# A nanobody on the helical face of dynein light chain

The covered surface of dynein light chain ran across two helices and onto the edge of a neighboring strand, mixing nonpolar patches with charged side chains. Nothing was assayed: all structures and effects on binding were predicted by a model.

Target sequence: MSMQPVLKASDISPELKNDIFAISLKAVQEFSLEREIAGVVKKELDVKHGSTWHVIVGRSFGSYVTHEKGHFMYYYIGQLAFLVFKTA

Starting nanobody (VHH): EVQLAESGGGLVEPGGSLRLSCAASGRTSGIVRMGWGRQAPGKQRELVATITILGFPKYVDSVKGRFTISRDNAKNTVYLQMNSLKPEDTAVYYCNALQSIGDDENEDSWGQGTQVTVSS

Co-folded model of the target and the binder:
């Protein structure tokens, strides 16, 4: 299923944004459980961009987080919301 | 424990090709990246190609365009297609697996190595 990500909020460089979208699109192709999607996105980001990344995936959630400058994205792929951010 | 079994090394002429394979077995859960390192005589081992569990590859500049890494997730196997081989590619090639061990810590595992020799 081909779905275009929809960015809702961010503090992120264009290069890192593109990486996060690419990783997330591949993850939803390969996994259907929200926990599995969140896990693989987190692990991919830690490997490529260093720790420590945090990923929440779901259809409905509130959040309030503190993040490292330039390392925050909130976006949708289909009905799934993704909250992705890095802490030191 | 993860076990890594390499194959595909050998002697090849400059300009030739080889395909390395590495099968991972044992405790393979938690593997986040697999790859290939090489160690030439008198040099330190260097990672030259890696691939993540979602299939995103990364290469050092000296092999870009000539080497291709791929992964068969169903078989826990990675392949390194080496084309346009040069004498400086001569080295022992080691399969590598990076495994998450929790608390943002990772542990490398390495295979026994397979010799690749490029000479006329």
């Amino acid at each position: 299923m081909s779905m275009q990500p929809v960015l809702k909020a961010s503090d992120i460089s264009p290069e890192l944004k593109n990486d996060i979208f690419a990783i997330s699109l591949k993850a939803v192709q390969e996994f259907s459980l929200e926990r599995e999607i969140a896990g693989v996105v987190k692990k991919e980001l830690d490997v490529k961009h260093g720790s420590t990344w945090h990923v929440i995936v779901g259809r409905s959630f509130g959040s309030y987080v503190t993040h490292e400058k330039g390392h925050f994205m909130y976006y949708y792929i289909g009905q799934l919301a993704f909250l992705v951010f890095k802490t030191a | 424990e993860v076990q890594l079994a390499e194959s595909g090394g050998g002697l090849v002429e400059p300009g030739g090709s080889l395909r390395l394979s590495c099968a991972a077995s044992g405790r393979t859960s938690g593997i986040v990246r697999m790859g290939w390192g090489r160690q030439a005589p008198g040099k330190q081992r260097e990672l030259v190609a890696t691939i993540t569990i979602l299939g995103f590859p990364k290469y050092v500049d000296s092999v870009k365009g000539r080497f291709t890494i791929s992964r068969d997730n169903a078989k826990n196997t990675v392949y390194l297609q080496m084309n346009s081989l040069k004498p400086e590619d001569t080295a022992v090639y080691y399969c590598n697996a990076l495994q998450s061990i929790g608390d943002d810590e990772n542990e490398d595992s390495w295979g026994q190595g397979t010799q690749v020799t490029v000479s006329s």

Numbering is sequential along each chain, not by an antibody scheme. The binder's CDR2 lay over the target from A22 to E30 and around V40 and E44. CDR1 met target K43 and V47, while CDR3 reached target K42, S51 and T52. Each design was built on the baseline, the best sequence up to that point.

## CDR2 and the polar rim

The first design was R33Y/L54D. Binder R33 had only grazed target V47, whereas L54 had nestled among target I23, K26, A27, E30, V40 and E44, with a backbone hydrogen bond to E44. Relative to the baseline, predicted binding deteriorated sharply. No reliable pose emerged. A plausible cause was the cost of burying aspartate beside acidic side chains, though R33Y may have contributed.

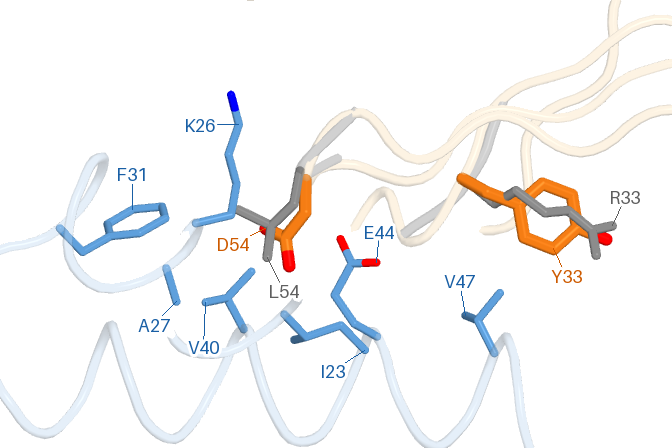
R33Y/L54D laid onto the earlier pose, with old side chains gray, new ones orange and target residues, including A27, V40 and E44, blue. In every panel, a dashed line is a polar contact in that particular model; the description keeps to bonds found in a majority of the models.

T52R/F56R replaced binder T52, hydrogen-bonded to target E44, and F56, which rested on target A22, I23 and K26. The variant was predicted to perform far worse than the baseline. It could not be placed with confidence, perhaps because long, charged arginines suited neither a compact polar site nor a largely nonpolar patch.

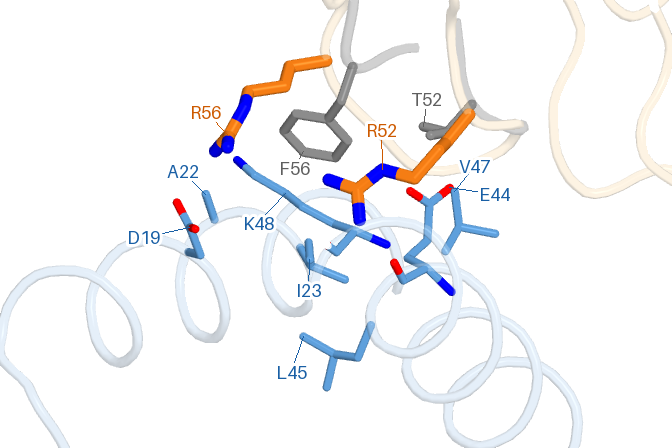
T52R/F56R laid onto the earlier pose, near target A22, I23 and E44.

T52S/L98Q removed a methyl group beside target E44 and changed CDR3 residue L98, which had no persistent target contact. With these replacements, computed binding went down. Serine kept the E44 hydrogen bond, binder R33 and F56 gained contacts with E44, and binder S100 bonded to target K43. However, binder V32 lost target V47, and I53 lost target V40 and E44, suggesting that the new contacts did not repay the disturbed fit.

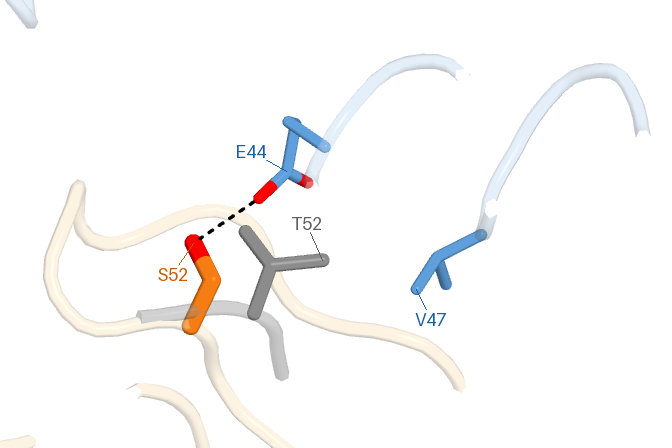
T52S beside target E44 and V47.

L54F/D104N enlarged the leucine between the helices and neutralized binder D104, which had formed a salt bridge with target K42, touched S51 and hydrogen-bonded to target T52. Modelled binding fell far below the baseline. The pose was uncertain, so crowding by the ring and loss of the charge pair remained only possible explanations.

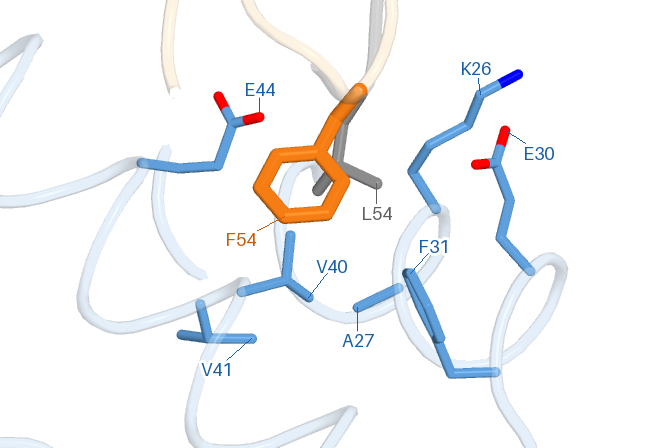
L54F laid onto the earlier pose, among target K26, A27, E30, V40 and E44.

I53T/L54I altered neighboring binder residues that both touched target V40 and bonded to E44 through their backbones. Against the target, the variant was expected to fare far worse than the baseline. No dependable binding mode was found. Threonine offered less nonpolar surface and isoleucine branched nearer the backbone, and either might have unsettled the loop.

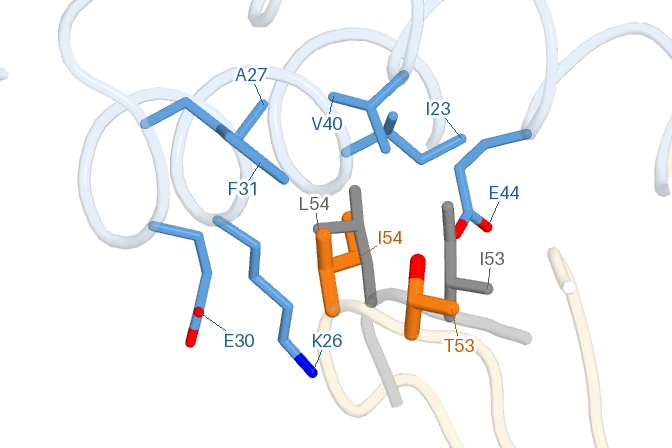
I53T/L54I with target K26, A27, V40 and E44.

I53R/D104R put arginines where the binder had met target V40 and K42, respectively. With both applied, predicted binding stayed about flat. The nanobody took a different pose, with R53 forming a salt bridge to target E34 and touching R59 and Q79, and R104 lying against target R35. Each new arginine sat near a like charge. The tie said little about the original site, and the starting sequence remained the baseline.

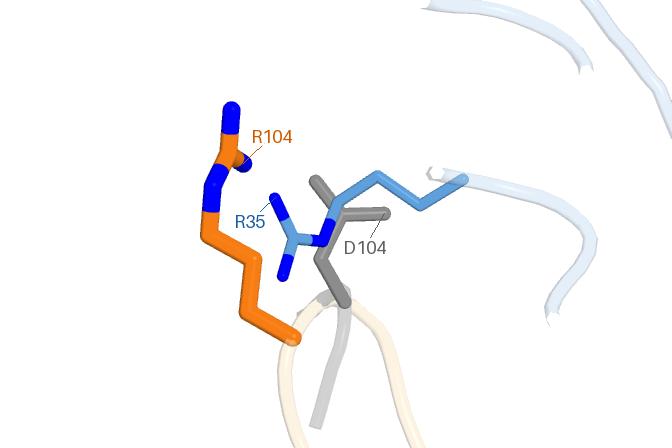
D104R near target R35, with the old binder laid onto the new pose.

## CDR3 near target D46

N106Y changed a binder asparagine that had made no lasting contact with the target. Relative to the baseline, predicted binding improved. Tyrosine lay against target D46 and hydrogen-bonded to it, although binder I53 lost its backbone bond to target E44. The longer side chain probably spanned a gap that asparagine could not, supplying both a packing surface and a hydroxyl. N106Y was carried forward.

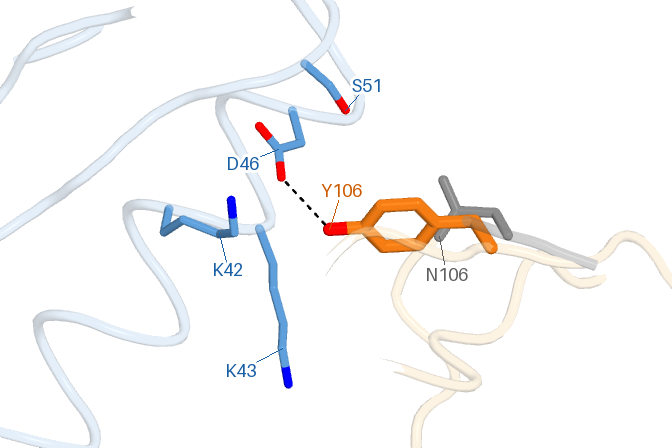
N106Y with target K42, K43, D46 and S51.

## The helix pair and the strand edge

I53L/E107K replaced binder I53, now only brushing target V40 and E44, and E107, which had no regular partner on the target. The variant was predicted to perform on par with the baseline and was not kept. L53 regained the backbone bond to E44, apparently for little net benefit, and K107 found no steady contact.

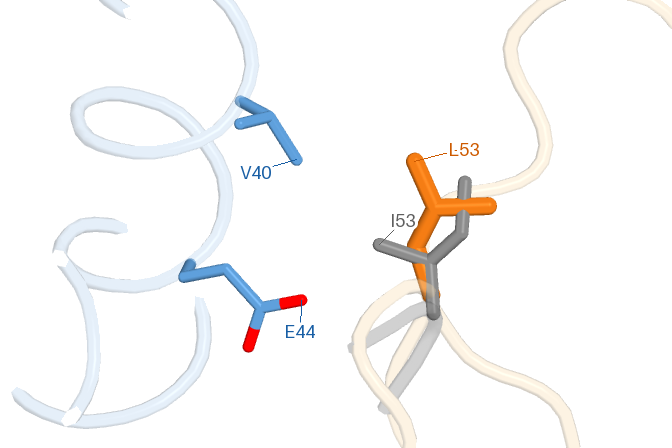
I53L beside target V40 and E44.

L54Y changed only the leucine seated against target K26, A27, E30, V40 and E44. With tyrosine there, computed binding dropped steeply. No trustworthy pose remained. This isolated position 54 as sensitive and, in line with the earlier phenylalanine design, suggested a hollow too tight for an aromatic ring.

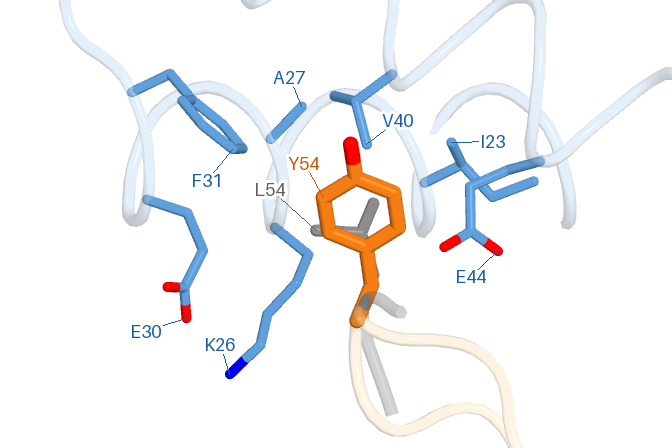
L54Y laid onto the earlier pose, among target K26, A27, E30, V40 and E44.

T52A/D104I substituted nonpolar groups for the binder hydroxyl bonded to target E44 and the carboxylate paired with target K42. Modelled binding deteriorated greatly from the baseline. A52 hardly reached E44, and I104 made no stable contact. Binder I53 recovered its backbone bond to E44, but that seemingly could not offset the lost polar interactions.

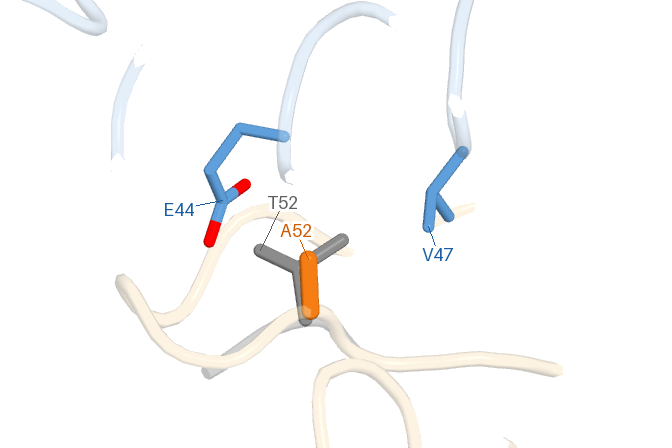
T52A beside target E44 and V47.

F56W/D104E enlarged both the binder ring on target A22, I23 and K26 and the acid at target K42 and T52. The variant performed far worse than the baseline in the prediction. W56 retained only A22, while E104 touched target T52 without the salt bridge. Preserving chemical class was not enough, probably because one or both sites required a particular size.

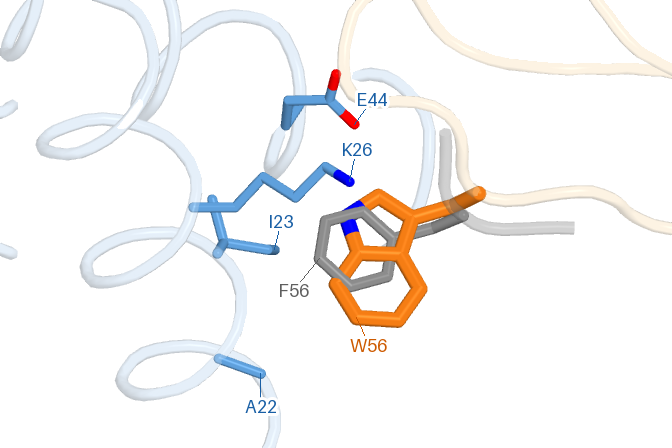
F56W with target A22, I23, K26 and E44.

L54I was then tried alone, moving the branch point of the side chain between the target helices. With this replacement, expected binding went down. I54 kept target K26, V40 and E44, including the backbone bond, but lost A27 and E30. Because the two isomers are similarly hydrophobic, shape was the likely cause.

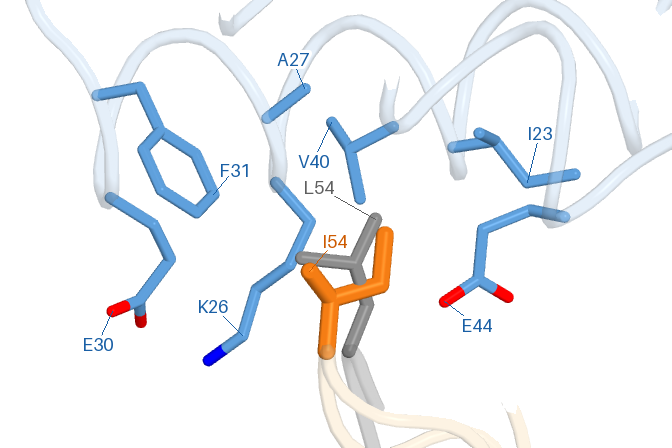
L54I among target K26, A27, E30, V40 and E44.

## CDR1 and CDR3 around target K43

V32M/D103S changed binder V32, which leaned on target K43 and V47, and D103, which skimmed target K42. Predicted binding improved over the baseline. M32 lay against target K43 and E44, while S103 only brushed K42 and D46. Binder L98 also settled onto target V47, and S100 onto K43. Flexible methionine may have fitted the helix better, or removing an acid near D46 may have eased repulsion. Both replacements were carried forward.

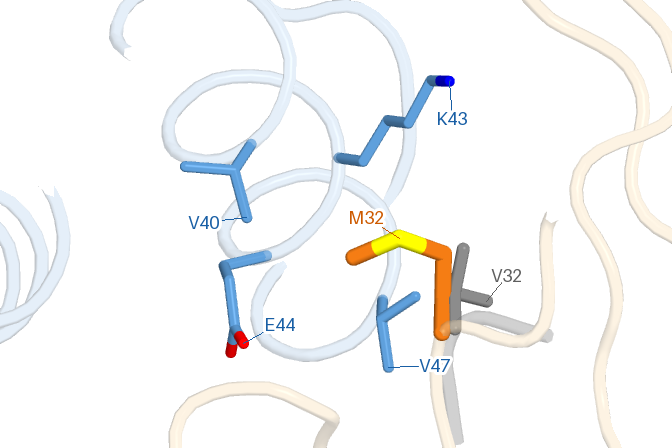
V32M with target V40, K43, E44 and V47.

S100E/D104F replaced binder S100, on target K43, and D104, which in this baseline hydrogen-bonded to target S51 and T52 near the like-charged D46. The variant was computed to perform far worse than the baseline. E100 scarcely met K43 despite its opposite charge, and F104 touched target T52 without hydrogen bonds. Binder M32 lost target E44, L98 lost V47, and Y106 lost its bond to D46, suggesting that the disturbance spread along the helix.

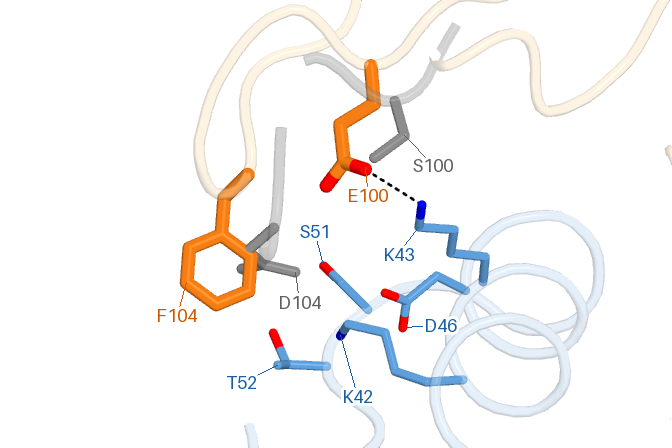
S100E/D104F with target K42, K43, D46, S51 and T52.

L98N/Y106R exchanged the binder leucine on target V47 and the tyrosine bonded to target D46. With both applied, predicted binding fell heavily. The model gave no convincing pose, so contacts could not explain the result. Arginine might have paired with D46, but any such attraction apparently failed to make up for the leucine and the ring.

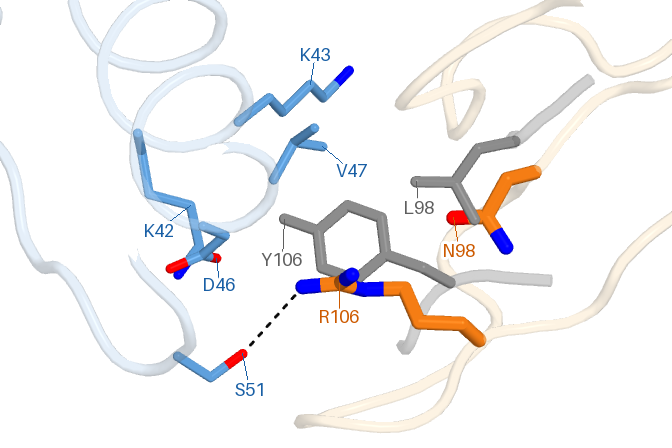
L98N/Y106R with target K42, K43, D46, V47 and S51.

## CDR2 along the helix from A22 to E30

I53R/P57I changed binder I53, in glancing contact with target V40 and E44, and P57, which had no consistent target contact. Relative to the baseline, modelled binding improved. R53 formed a salt bridge with target E30 and a backbone bond to E44, although binder T52 lost its packing against E44 and L54 no longer rested on E30. The new charge pair was a likely contributor, but I57, while making no steady contact, could have altered the loop by removing proline's constraint. Both replacements were kept.

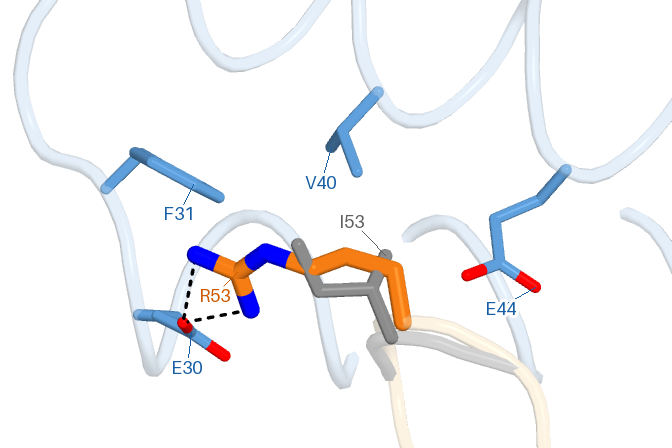
I53R with target E30, F31, V40 and E44.

L54A/F56L shrank binder L54, on target K26, A27, V40 and E44, and F56, on target A22, I23 and K26. The variant was predicted to perform far worse than the baseline. The pose shifted: A54 kept only K26 and its backbone bond to E44, while L56 met target D19, I23 and K48. Binder framework residue K75 lost a salt bridge to target E30, and D104 lost its bonds to target S51 and T52. The larger side chains had probably held the whole nanobody in register.

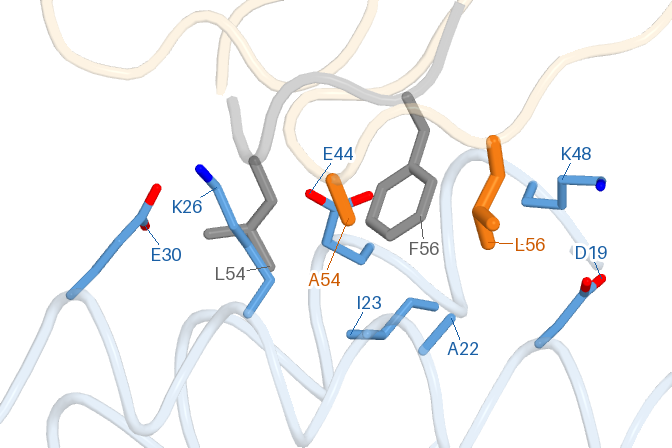
L54A/F56L with target D19, I23, K26, E44 and K48.

## The whole interface

The best design carried V32M/I53R/P57I/D103S/N106Y. It had a confidently modelled interface and was predicted to bind far better than the starting nanobody.

Final sequence: EVQLAESGGGLVEPGGSLRLSCAASGRTSGIMRMGWGRQAPGKQRELVATITRLGFIKYVDSVKGRFTISRDNAKNTVYLQMNSLKPEDTAVYYCNALQSIGSDEYEDSWGQGTQVTVSS

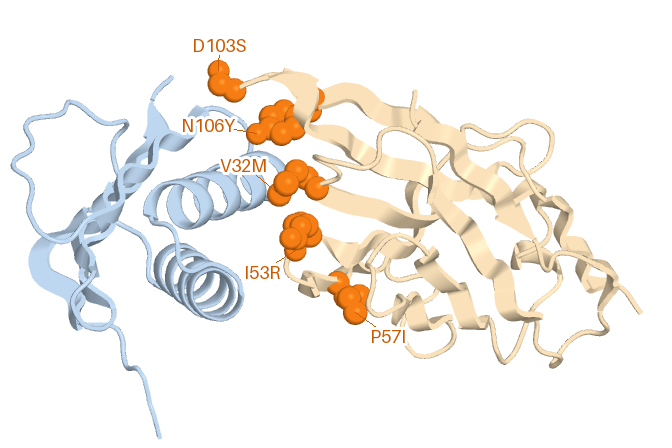
The final complex, with the target pale blue, the binder pale orange and side chains that differ from the start as orange spheres.

The predictions favored a closely fitted CDR2 core: leucine at binder position 54 between the helices, phenylalanine at 56 over target A22, I23 and K26, and threonine at 52 bonding to target E44. In CDR3 they favored aspartate at 104 for target K42, S51 and T52, and tyrosine at 106 for target D46. Of these, only positions 54 and 106 were tested alone.

Around that core, the preferred design placed methionine at 32 against target K43 and E44, arginine at 53 toward E30, leucine at 98 on V47 and a small serine at 100 on K43, all on evidence from paired replacements. Predicted gains came from changing peripheral or loosely engaged positions. The predictions argued against charge, aromatic bulk, altered branching or truncation at 54, against resizing the side chain at 56, and against nonpolar replacements at 52 and 104.